# Designing a nanobody against octopus glutaredoxin-C4

A site built from helices, a strand and connecting loops poses a mixed chemical problem. On octopus glutaredoxin-C4, hydrophobic side chains lie among acidic ones and exposed backbone, and a binder must cover the greasy parts without stranding polar groups. Every structure and outcome here is computed, not measured.

Target: MGNIEELVLSKINSKKVVIFSKSFCPFCSKAKQAFKDHIGSIITPDDYEVMELEDHPDAEKILDYLLDFTGSRTVPRVFINGVCIGGGDETVRLNCAGDLRRQLEM

Starting nanobody: QVQLQESGGGLVQAGGSLRLSCAGSGRTSSINVMAWFRQAPGKEREFVSSIHIKFGLAVYRDSVKGRFTIARDNAANAVYLQMNSLKPEDTAVYYCAAQLRGSVELYWGQGTQVTVSS

Predicted starting complex, target first:
Amino acid sequence: MGNIEELVLSKINSKKVVIFSKSFCPFCSKAKQAFKDHIGSIITPDDYEVMELEDHPDAEKILDYLLDFTGSRTVPRVFINGVCIGGGDETVRLNCAGDLRRQLEM
Amino acid sequence: QVQLQESGGGLVQAGGSLRLSCAGSGRTSSINVMAWFRQAPGKEREFVSSIHIKFGLAVYRDSVKGRFTIARDNAANAVYLQMNSLKPEDTAVYYCAAQLRGSVELYWGQGTQVTVSS
């Protein structure tokens, strides 16, 4: 568990936006699109990273750690500035309200 | 439940330094992340810095990198924000926030005023 914990924490603190995702998941696609609308204006592509889990050898261990960390093992799990903001529905709601733009401008 | 109390704010001349403290009480062993935000009059609250409590990994707003340092003192259940080379633009109420293990909810302190005079 230490290697998984270090992997996840390194990842979420290395970029402004980090999404743990499965590429076939519709909620993950919605979350990604919410951030892509801001790439090239508020954030650069270098500020944004997606970790796709469906073929990751440690996917279940990563999801188990995300459950412990955030209260859910569902994807997407979305982090801004090292802080989890929730999943796809929360991300879309924040974006529609203009709150996502504000968090990204930080 | 967690309660957060900031301290260390005040008036300082540009170029000066201040050290903010945020002390936690209650379920502090469940805190994963602590963060500093700030809000200037008439502006939106903005992110300043965060730190992961267990590993000490920190994130900074670009405009404060190299000037501000976030640090933790787990024995004291506290985090600190060392603010050096302060500018008038840093004038704001500074808020401490905490995110607990197993939740995405943020707990907020009451804020401490930092005023940087030219």
């Amino acid at each position: 568990m230490g290697n998984i914990e270090e992997l996840v924490l390194s990842k979420i603190n290395s970029k402004k936006v980090v999404i743990f995702s499965k590429s076939f998941c519709p909620f993950c696609s919605k979350a990604k699109q919410a951030f892509k609308d801001h790439i090239g204006s508020i954030i650069t592509p270098d500020d944004y990273e997606v970790m796709e889990l469906e073929d990751h050898p440690d996917a279940e261990k990563i999801l188990d750690y995300l459950l412990d960390f955030t209260g859910s093992r569902t994807v997407p799990r979305v982090f801004i500035n090292g802080v989890c903001i929730g999943g796809g529905d929360e991300t879309v709601r924040l974006n529609c309200a203009g709150d996502l733009r504000r968090q990204l401008e930080m | 439940q967690v309660q957060l109390q900031e301290s260390g704010g005040g008036l300082v001349q540009a170029g000066g330094s201040l050290r903010l403290s945020c002390a936690g009480s209650g379920r502090t062993s469940s805190i994963n992340v602590m963060a500093w935000f700030r809000q200037a009059p008439g502006k939106e609250r903005e992110f300043v810095s965060s730190i992961h409590i267990k590993f000490g990994l920190a994130v900074y707003r670009d405009s404060v990198k190299g000037r501000f340092t976030i640090a933790r003192d787990n024995a004291a259940n506290a985090v600190y924000l060392q603010m050096n080379s302060l500018k008038p633009e840093d004038t704001a109420v500074y808020y401490c926030a905490a995110q607990l293990r197993g939740s995405v909810e943020l707990y907020w302190g009451q804020g401490t005023q930092v005023t940087v005079s030219s």

Numbering is sequential along each chain, not by an antibody scheme. Each trial alters the nanobody and is compared with the baseline, the best design so far.

## Trial 1

Problem: In CDR2, His52 packs on target Leu9, and Leu57 on Leu9 and Asn13. Is His52→Phe + Leu57→Met predicted to bind better or worse than the starting design?

Solution: Better, and both substitutions enter the baseline. Phe52 reaches target Leu9, Ile12, Asn13, Phe69 and Gly82, while Met57 keeps Leu9. The nonpolar ring probably suits this largely hydrophobic patch, though the trial cannot divide the credit.

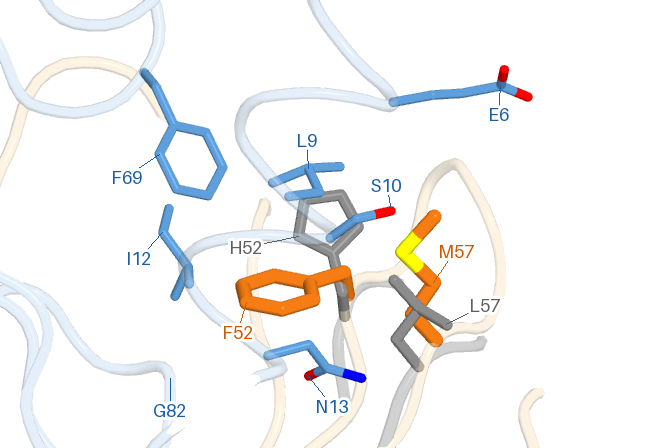
His52→Phe + Leu57→Met near target Leu9, Ile12, Asn13 and Phe69, with old side chains gray, new ones orange and target residues blue. These views use one predicted model apiece and draw its polar contacts as dashes; some don't hold up in repeat predictions, and the text doesn't count them.

## Trial 2

Problem: Met57 rests on target Leu9, and CDR3's Leu106 grazes target Val83. Is binding modelled as tighter or looser after Met57→Ser + Leu106→Phe?

Solution: Much looser, so the baseline stays. No reliable complex emerges. Serine may uncover Leu9, or phenylalanine may crowd Val83.

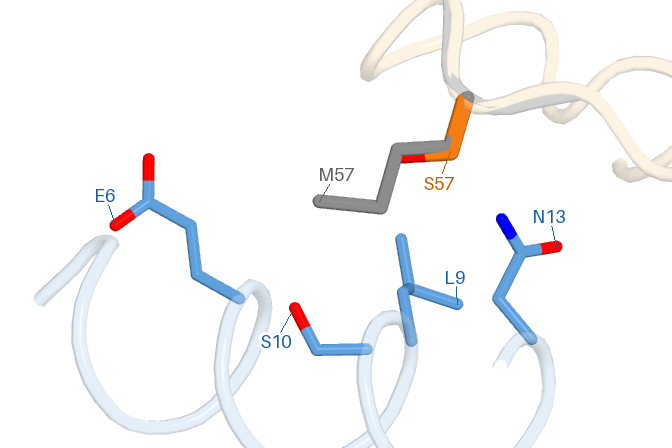
Met57→Ser overlaid on the baseline's pose, near target Glu6, Leu9, Ser10 and Asn13.

## Trial 3

Problem: CDR1's Asn32 packs on target Phe69 and hydrogen-bonds to its backbone, while CDR3's Leu100 just brushes it. Would Asn32→Asp + Leu100→Ile leave predicted binding unaffected?

Solution: No, it drops sharply, and the pair is discarded. The binder's placement becomes uncertain. Aspartate cannot donate a hydrogen bond as asparagine does, which may matter, but isoleucine's branching could also contribute.

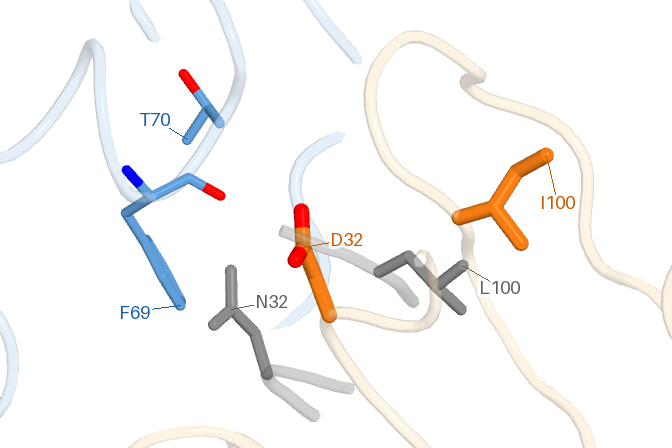
Asn32→Asp + Leu100→Ile near target Phe69 and Thr70.

## Trial 4

Problem: CDR2's Ser50 hydrogen-bonds to the backbone of target Asn81, and Leu106 lightly touches target Val83. Is the modelled complex favoured or disfavoured by Ser50→Leu + Leu106→Ile?

Solution: Disfavoured, so the baseline holds. Leu50 packs on target Gly82 and Ile106 on Val83, but Ser50's hydrogen bond disappears, as does the salt bridge from framework Glu44 to target Arg102. The added packing apparently fails to repay such losses.

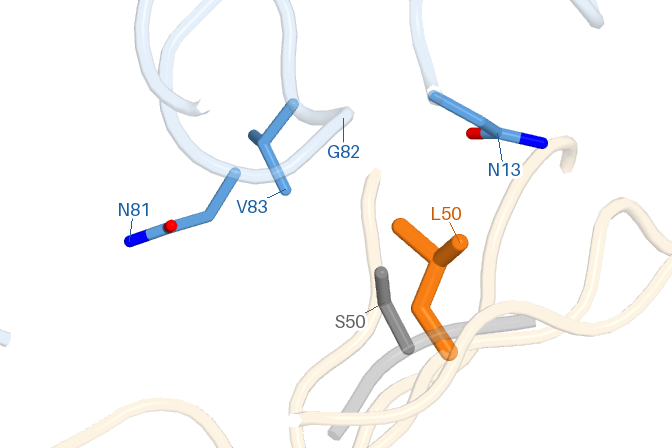
Ser50→Leu near target Asn81, Gly82 and Val83.

## Trial 5

Problem: In CDR3, Leu100 skims target Phe69, and Ser103 skims Phe69, Thr70 and Gly71. Is Leu100→Tyr + Ser103→Lys a predicted gain, loss or wash?

Solution: A large loss, and neither is kept. No dependable binding geometry is found. Both replacements are bigger, and light contact need not mean spare room.

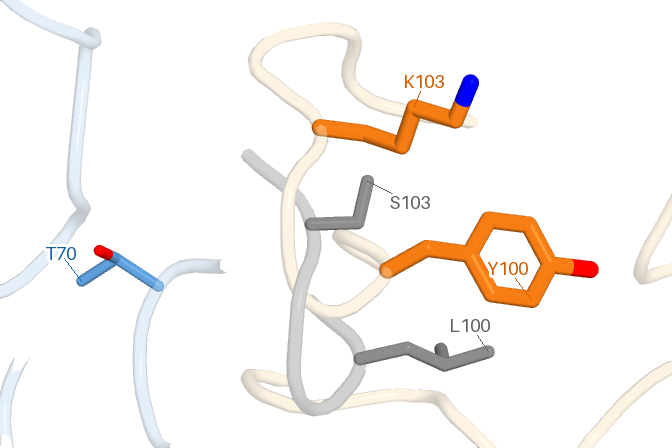
Leu100→Tyr + Ser103→Lys near target Thr70.

## Trial 6

Problem: In CDR3, Arg101 forms a salt bridge with target Asp68, and Gly102 makes backbone hydrogen bonds with Asp68 and Phe69. Does Arg101→Val + Gly102→Val weaken or strengthen predicted binding?

Solution: It weakens it greatly, leaving the baseline unchanged. The complex is no longer convincing. Valine cannot make the salt bridge, and at 102 its branch next to the backbone may distort the loop. Either could be responsible.

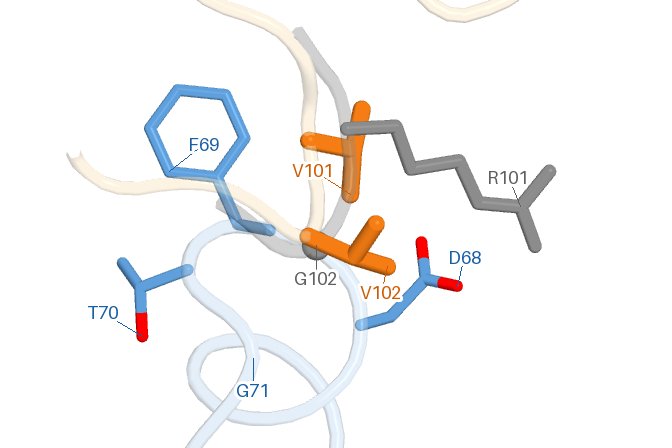
Arg101→Val + Gly102→Val overlaid on the baseline's pose, near target Asp68, Phe69, Thr70 and Gly71.

## Trial 7

Problem: CDR3's Gln99 hydrogen-bonds to the backbone of Cys84, in a target strand. Would Gln99→Ile be expected to bind better or worse than the baseline?

Solution: Far worse, and it is dropped. No trustworthy arrangement appears. Isoleucine has no polar group, so it probably leaves the strand's backbone without a partner.

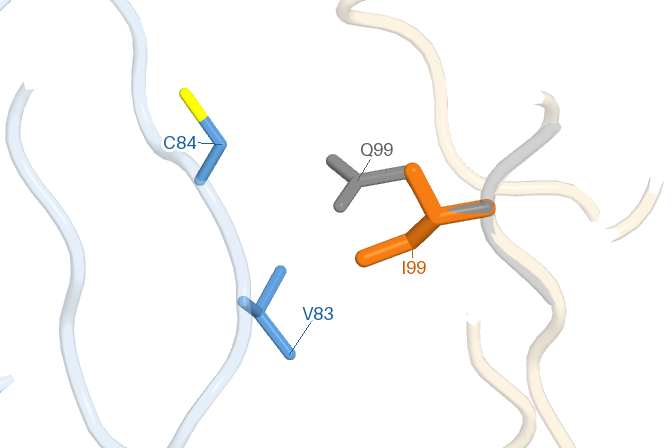
Gln99→Ile overlaid on the baseline's pose, near target Val83 and Cys84.

## Trial 8

Problem: Gln99, bonded to the backbone of target Cys84, also lies near Val83. Is predicted binding tighter or looser after Gln99→Phe?

Solution: Much looser, so glutamine stays. Placement is again unreliable, suggesting that more hydrophobic surface cannot replace the amide's hydrogen bond.

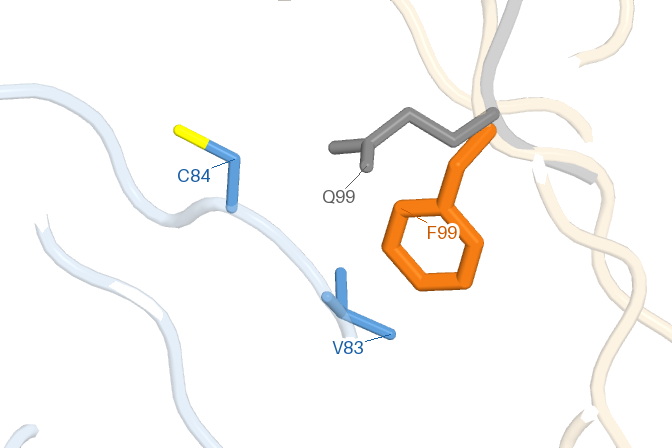
Gln99→Phe overlaid on the baseline's pose, near target Val83 and Cys84.

## Trial 9

Problem: CDR2's Val59 packs on target Asn13 and Asn81. Would Val59→Ser leave modelled binding unaffected?

Solution: No, it rises, and Ser59 joins the baseline. Serine only grazes Asn13, while binder Val33 gains contact with target Phe69, and Met57 with Glu6. A small polar group may suit the neighbouring amides better and let the binder settle.

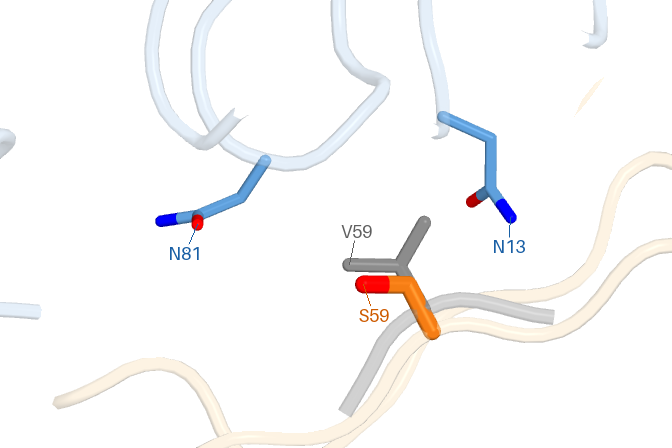
Val59→Ser near target Asn13 and Asn81.

## Trial 10

Problem: Gln99 still bonds to the backbone of target Cys84. Does the prediction favour or disfavour the complex after Gln99→Tyr?

Solution: It strongly disfavours it, and the baseline stands. No credible docking results. Tyrosine can hydrogen-bond, but its rigid ring probably cannot put the hydroxyl where the amide sits.

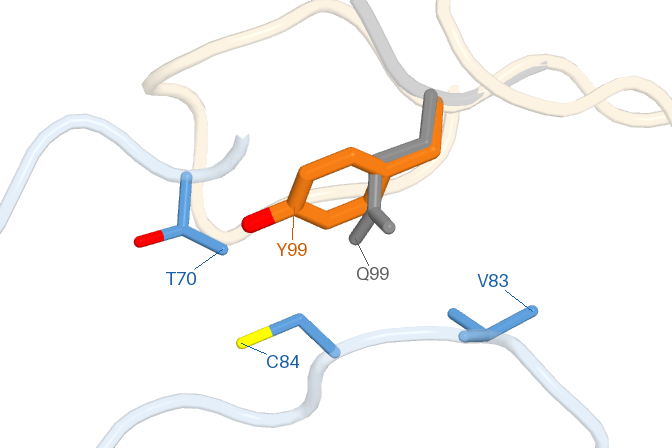
Gln99→Tyr overlaid on the baseline's pose, near target Thr70, Val83 and Cys84.

## Trial 11

Problem: Phe52 contacts target Leu9, Ile12, Asn13, Phe69 and Gly82. Is Phe52→His a computed gain, loss or wash?

Solution: A loss, so Phe52 remains. Histidine retains only Leu9 and Phe69, and binder Asn32 loses its hydrogen bond to Phe69. This lone reversal supports the inference that the patch prefers the larger, nonpolar ring.

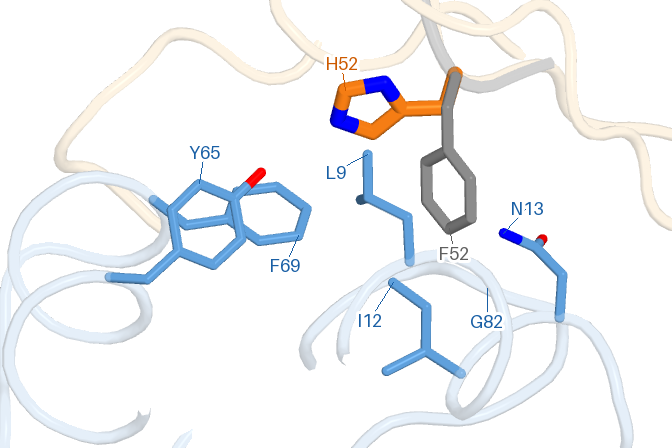
Phe52→His near target Leu9, Ile12, Asn13, Phe69 and Gly82.

## Trial 12

Problem: Gly102 pairs its backbone with those of target Asp68 and Phe69. Does Gly102→Met weaken or strengthen expected binding?

Solution: It strengthens it, and Met102 is carried forward. The backbone bonds survive, and methionine adds packing on target Asp68 and Gly71. Unlike valine, it is unbranched, which may let it lie along the helix end without disturbing the loop.

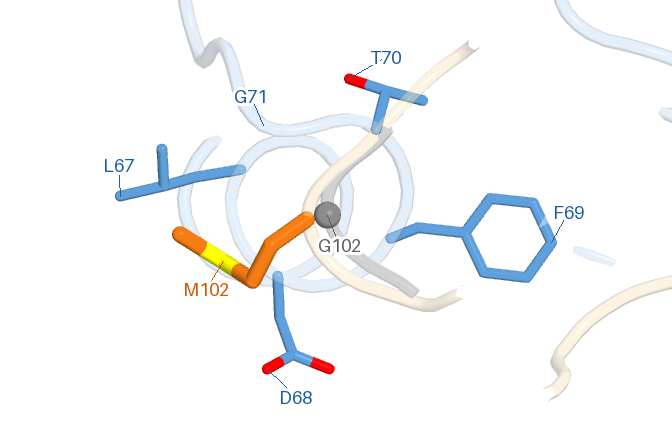
Gly102→Met near target Asp68, Phe69, Thr70 and Gly71.

## Trial 13

Problem: In CDR3, Gln99 bonds to the backbone of target Cys84, and Val104 packs on Thr70 and Cys84. Is Gln99→Met + Val104→Tyr predicted to bind better or worse than the baseline?

Solution: Far worse, and both are set aside. The complex cannot be modelled with confidence. Methionine approximates glutamine's length but lacks its amide, consistent with the other results at 99. Tyrosine's bulk may also interfere.

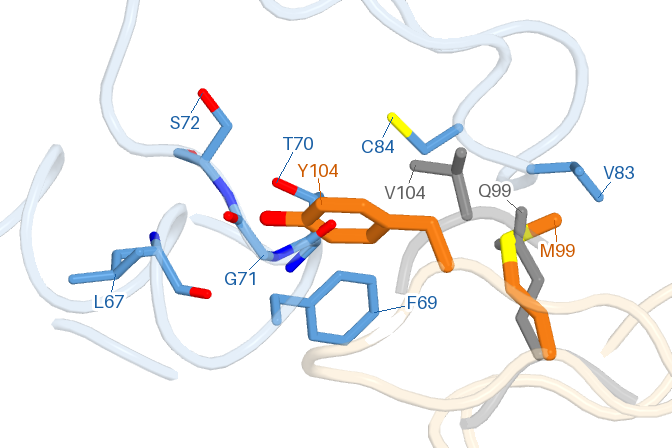
Gln99→Met + Val104→Tyr overlaid on the baseline's pose, near target Thr70, Val83 and Cys84.

## Trial 14

Problem: In CDR2, Phe55 packs on target Glu5, Glu6 and Leu9, and Ala58 brushes Asn13. Is computed binding tighter or looser after Phe55→His + Ala58→Thr?

Solution: Tighter, and the baseline takes both. His55 still packs on Glu5 and Leu9 and now hydrogen-bonds to Glu6, while Thr58 remains marginal. A polar ring plausibly suits this acidic stretch of helix, although neither substitution is tested alone.

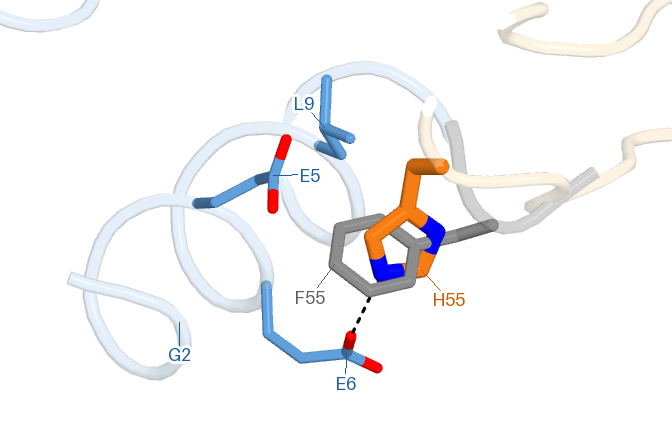
Phe55→His near target Glu5, Glu6 and Leu9.

## Trial 15

Problem: Ser59 now packs on target Asn13. Would Ser59→Val leave predicted binding unaffected?

Solution: No, it falls steeply, and serine is retained. No secure pose is found. This fits a preference for polarity here, but earlier designs dock with Val59, and the contacts do not explain the severity.

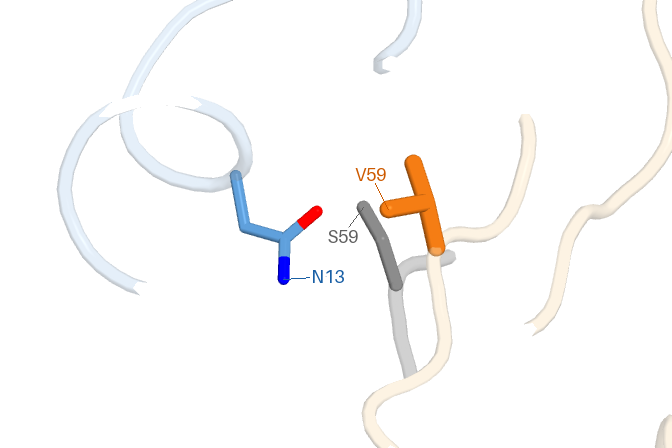
Ser59→Val near target Asn13.

## Trial 16

Problem: Ser59 rests on target Asn13, and Val104 on Cys84 and Ile85. Is the modelled complex favoured or disfavoured by Ser59→Asn + Val104→Glu?

Solution: Neither; it is about the same, and the baseline is kept. Asn59 maintains the Asn13 contact. Glu104 packs on target Cys84 and Gly86 and forms a salt bridge with Arg77, but also approaches Glu90. Attraction and repulsion may cancel.

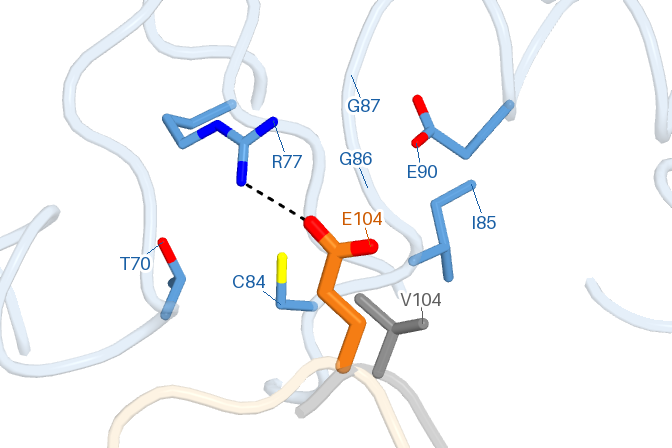
Val104→Glu near target Arg77, Cys84, Gly86 and Glu90.

## The final design

The best design comes from trial 14 and carries His52→Phe + Phe55→His + Leu57→Met + Ala58→Thr + Val59→Ser + Gly102→Met. It is predicted to bind far better than the start, with a confidently modelled interface.

Final nanobody: QVQLQESGGGLVQAGGSLRLSCAGSGRTSSINVMAWFRQAPGKEREFVSSIFIKHGMTSYRDSVKGRFTIARDNAANAVYLQMNSLKPEDTAVYYCAAQLRMSVELYWGQGTQVTVSS

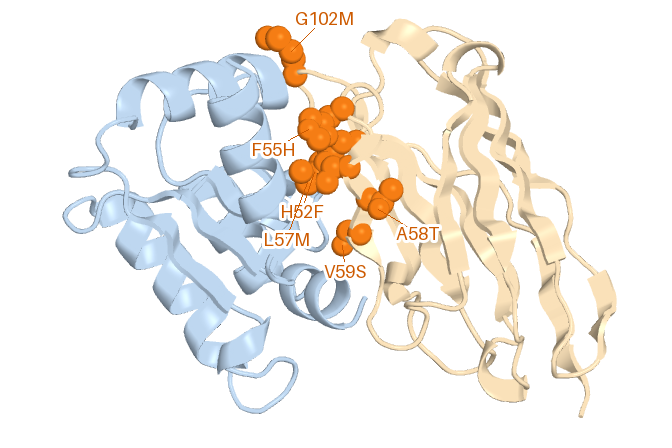
The whole final complex, with the target pale blue, the binder pale orange and side chains that differ from the start as orange spheres.

## What this target wants

The predictions favour CDR2 side chains matched to the target's first helix. Position 52 prefers phenylalanine to histidine against target Leu9, Ile12 and Phe69, and position 59 prefers a small polar residue to valine beside Asn13. Met57 on Leu9 and His55 bonded to Glu6 also fit, though each arrives with another substitution.

In CDR3, the clearest preference is for Gln99, whose amide bonds to the backbone of target Cys84. Unbranched Met102 is favoured over glycine, adding packing while keeping backbone pairing with target Phe69. On weaker evidence from paired substitutions, the predictions also favour keeping binder Arg101 opposite Asp68, and the backbone-bonding side chains of binder Asn32 and Ser50.

Above all, the models argue against trading a hydrogen bond to the target's backbone for hydrophobic bulk. They also suggest caution with larger side chains at binder positions 100, 103 and 106, and with a bulky ring at 104.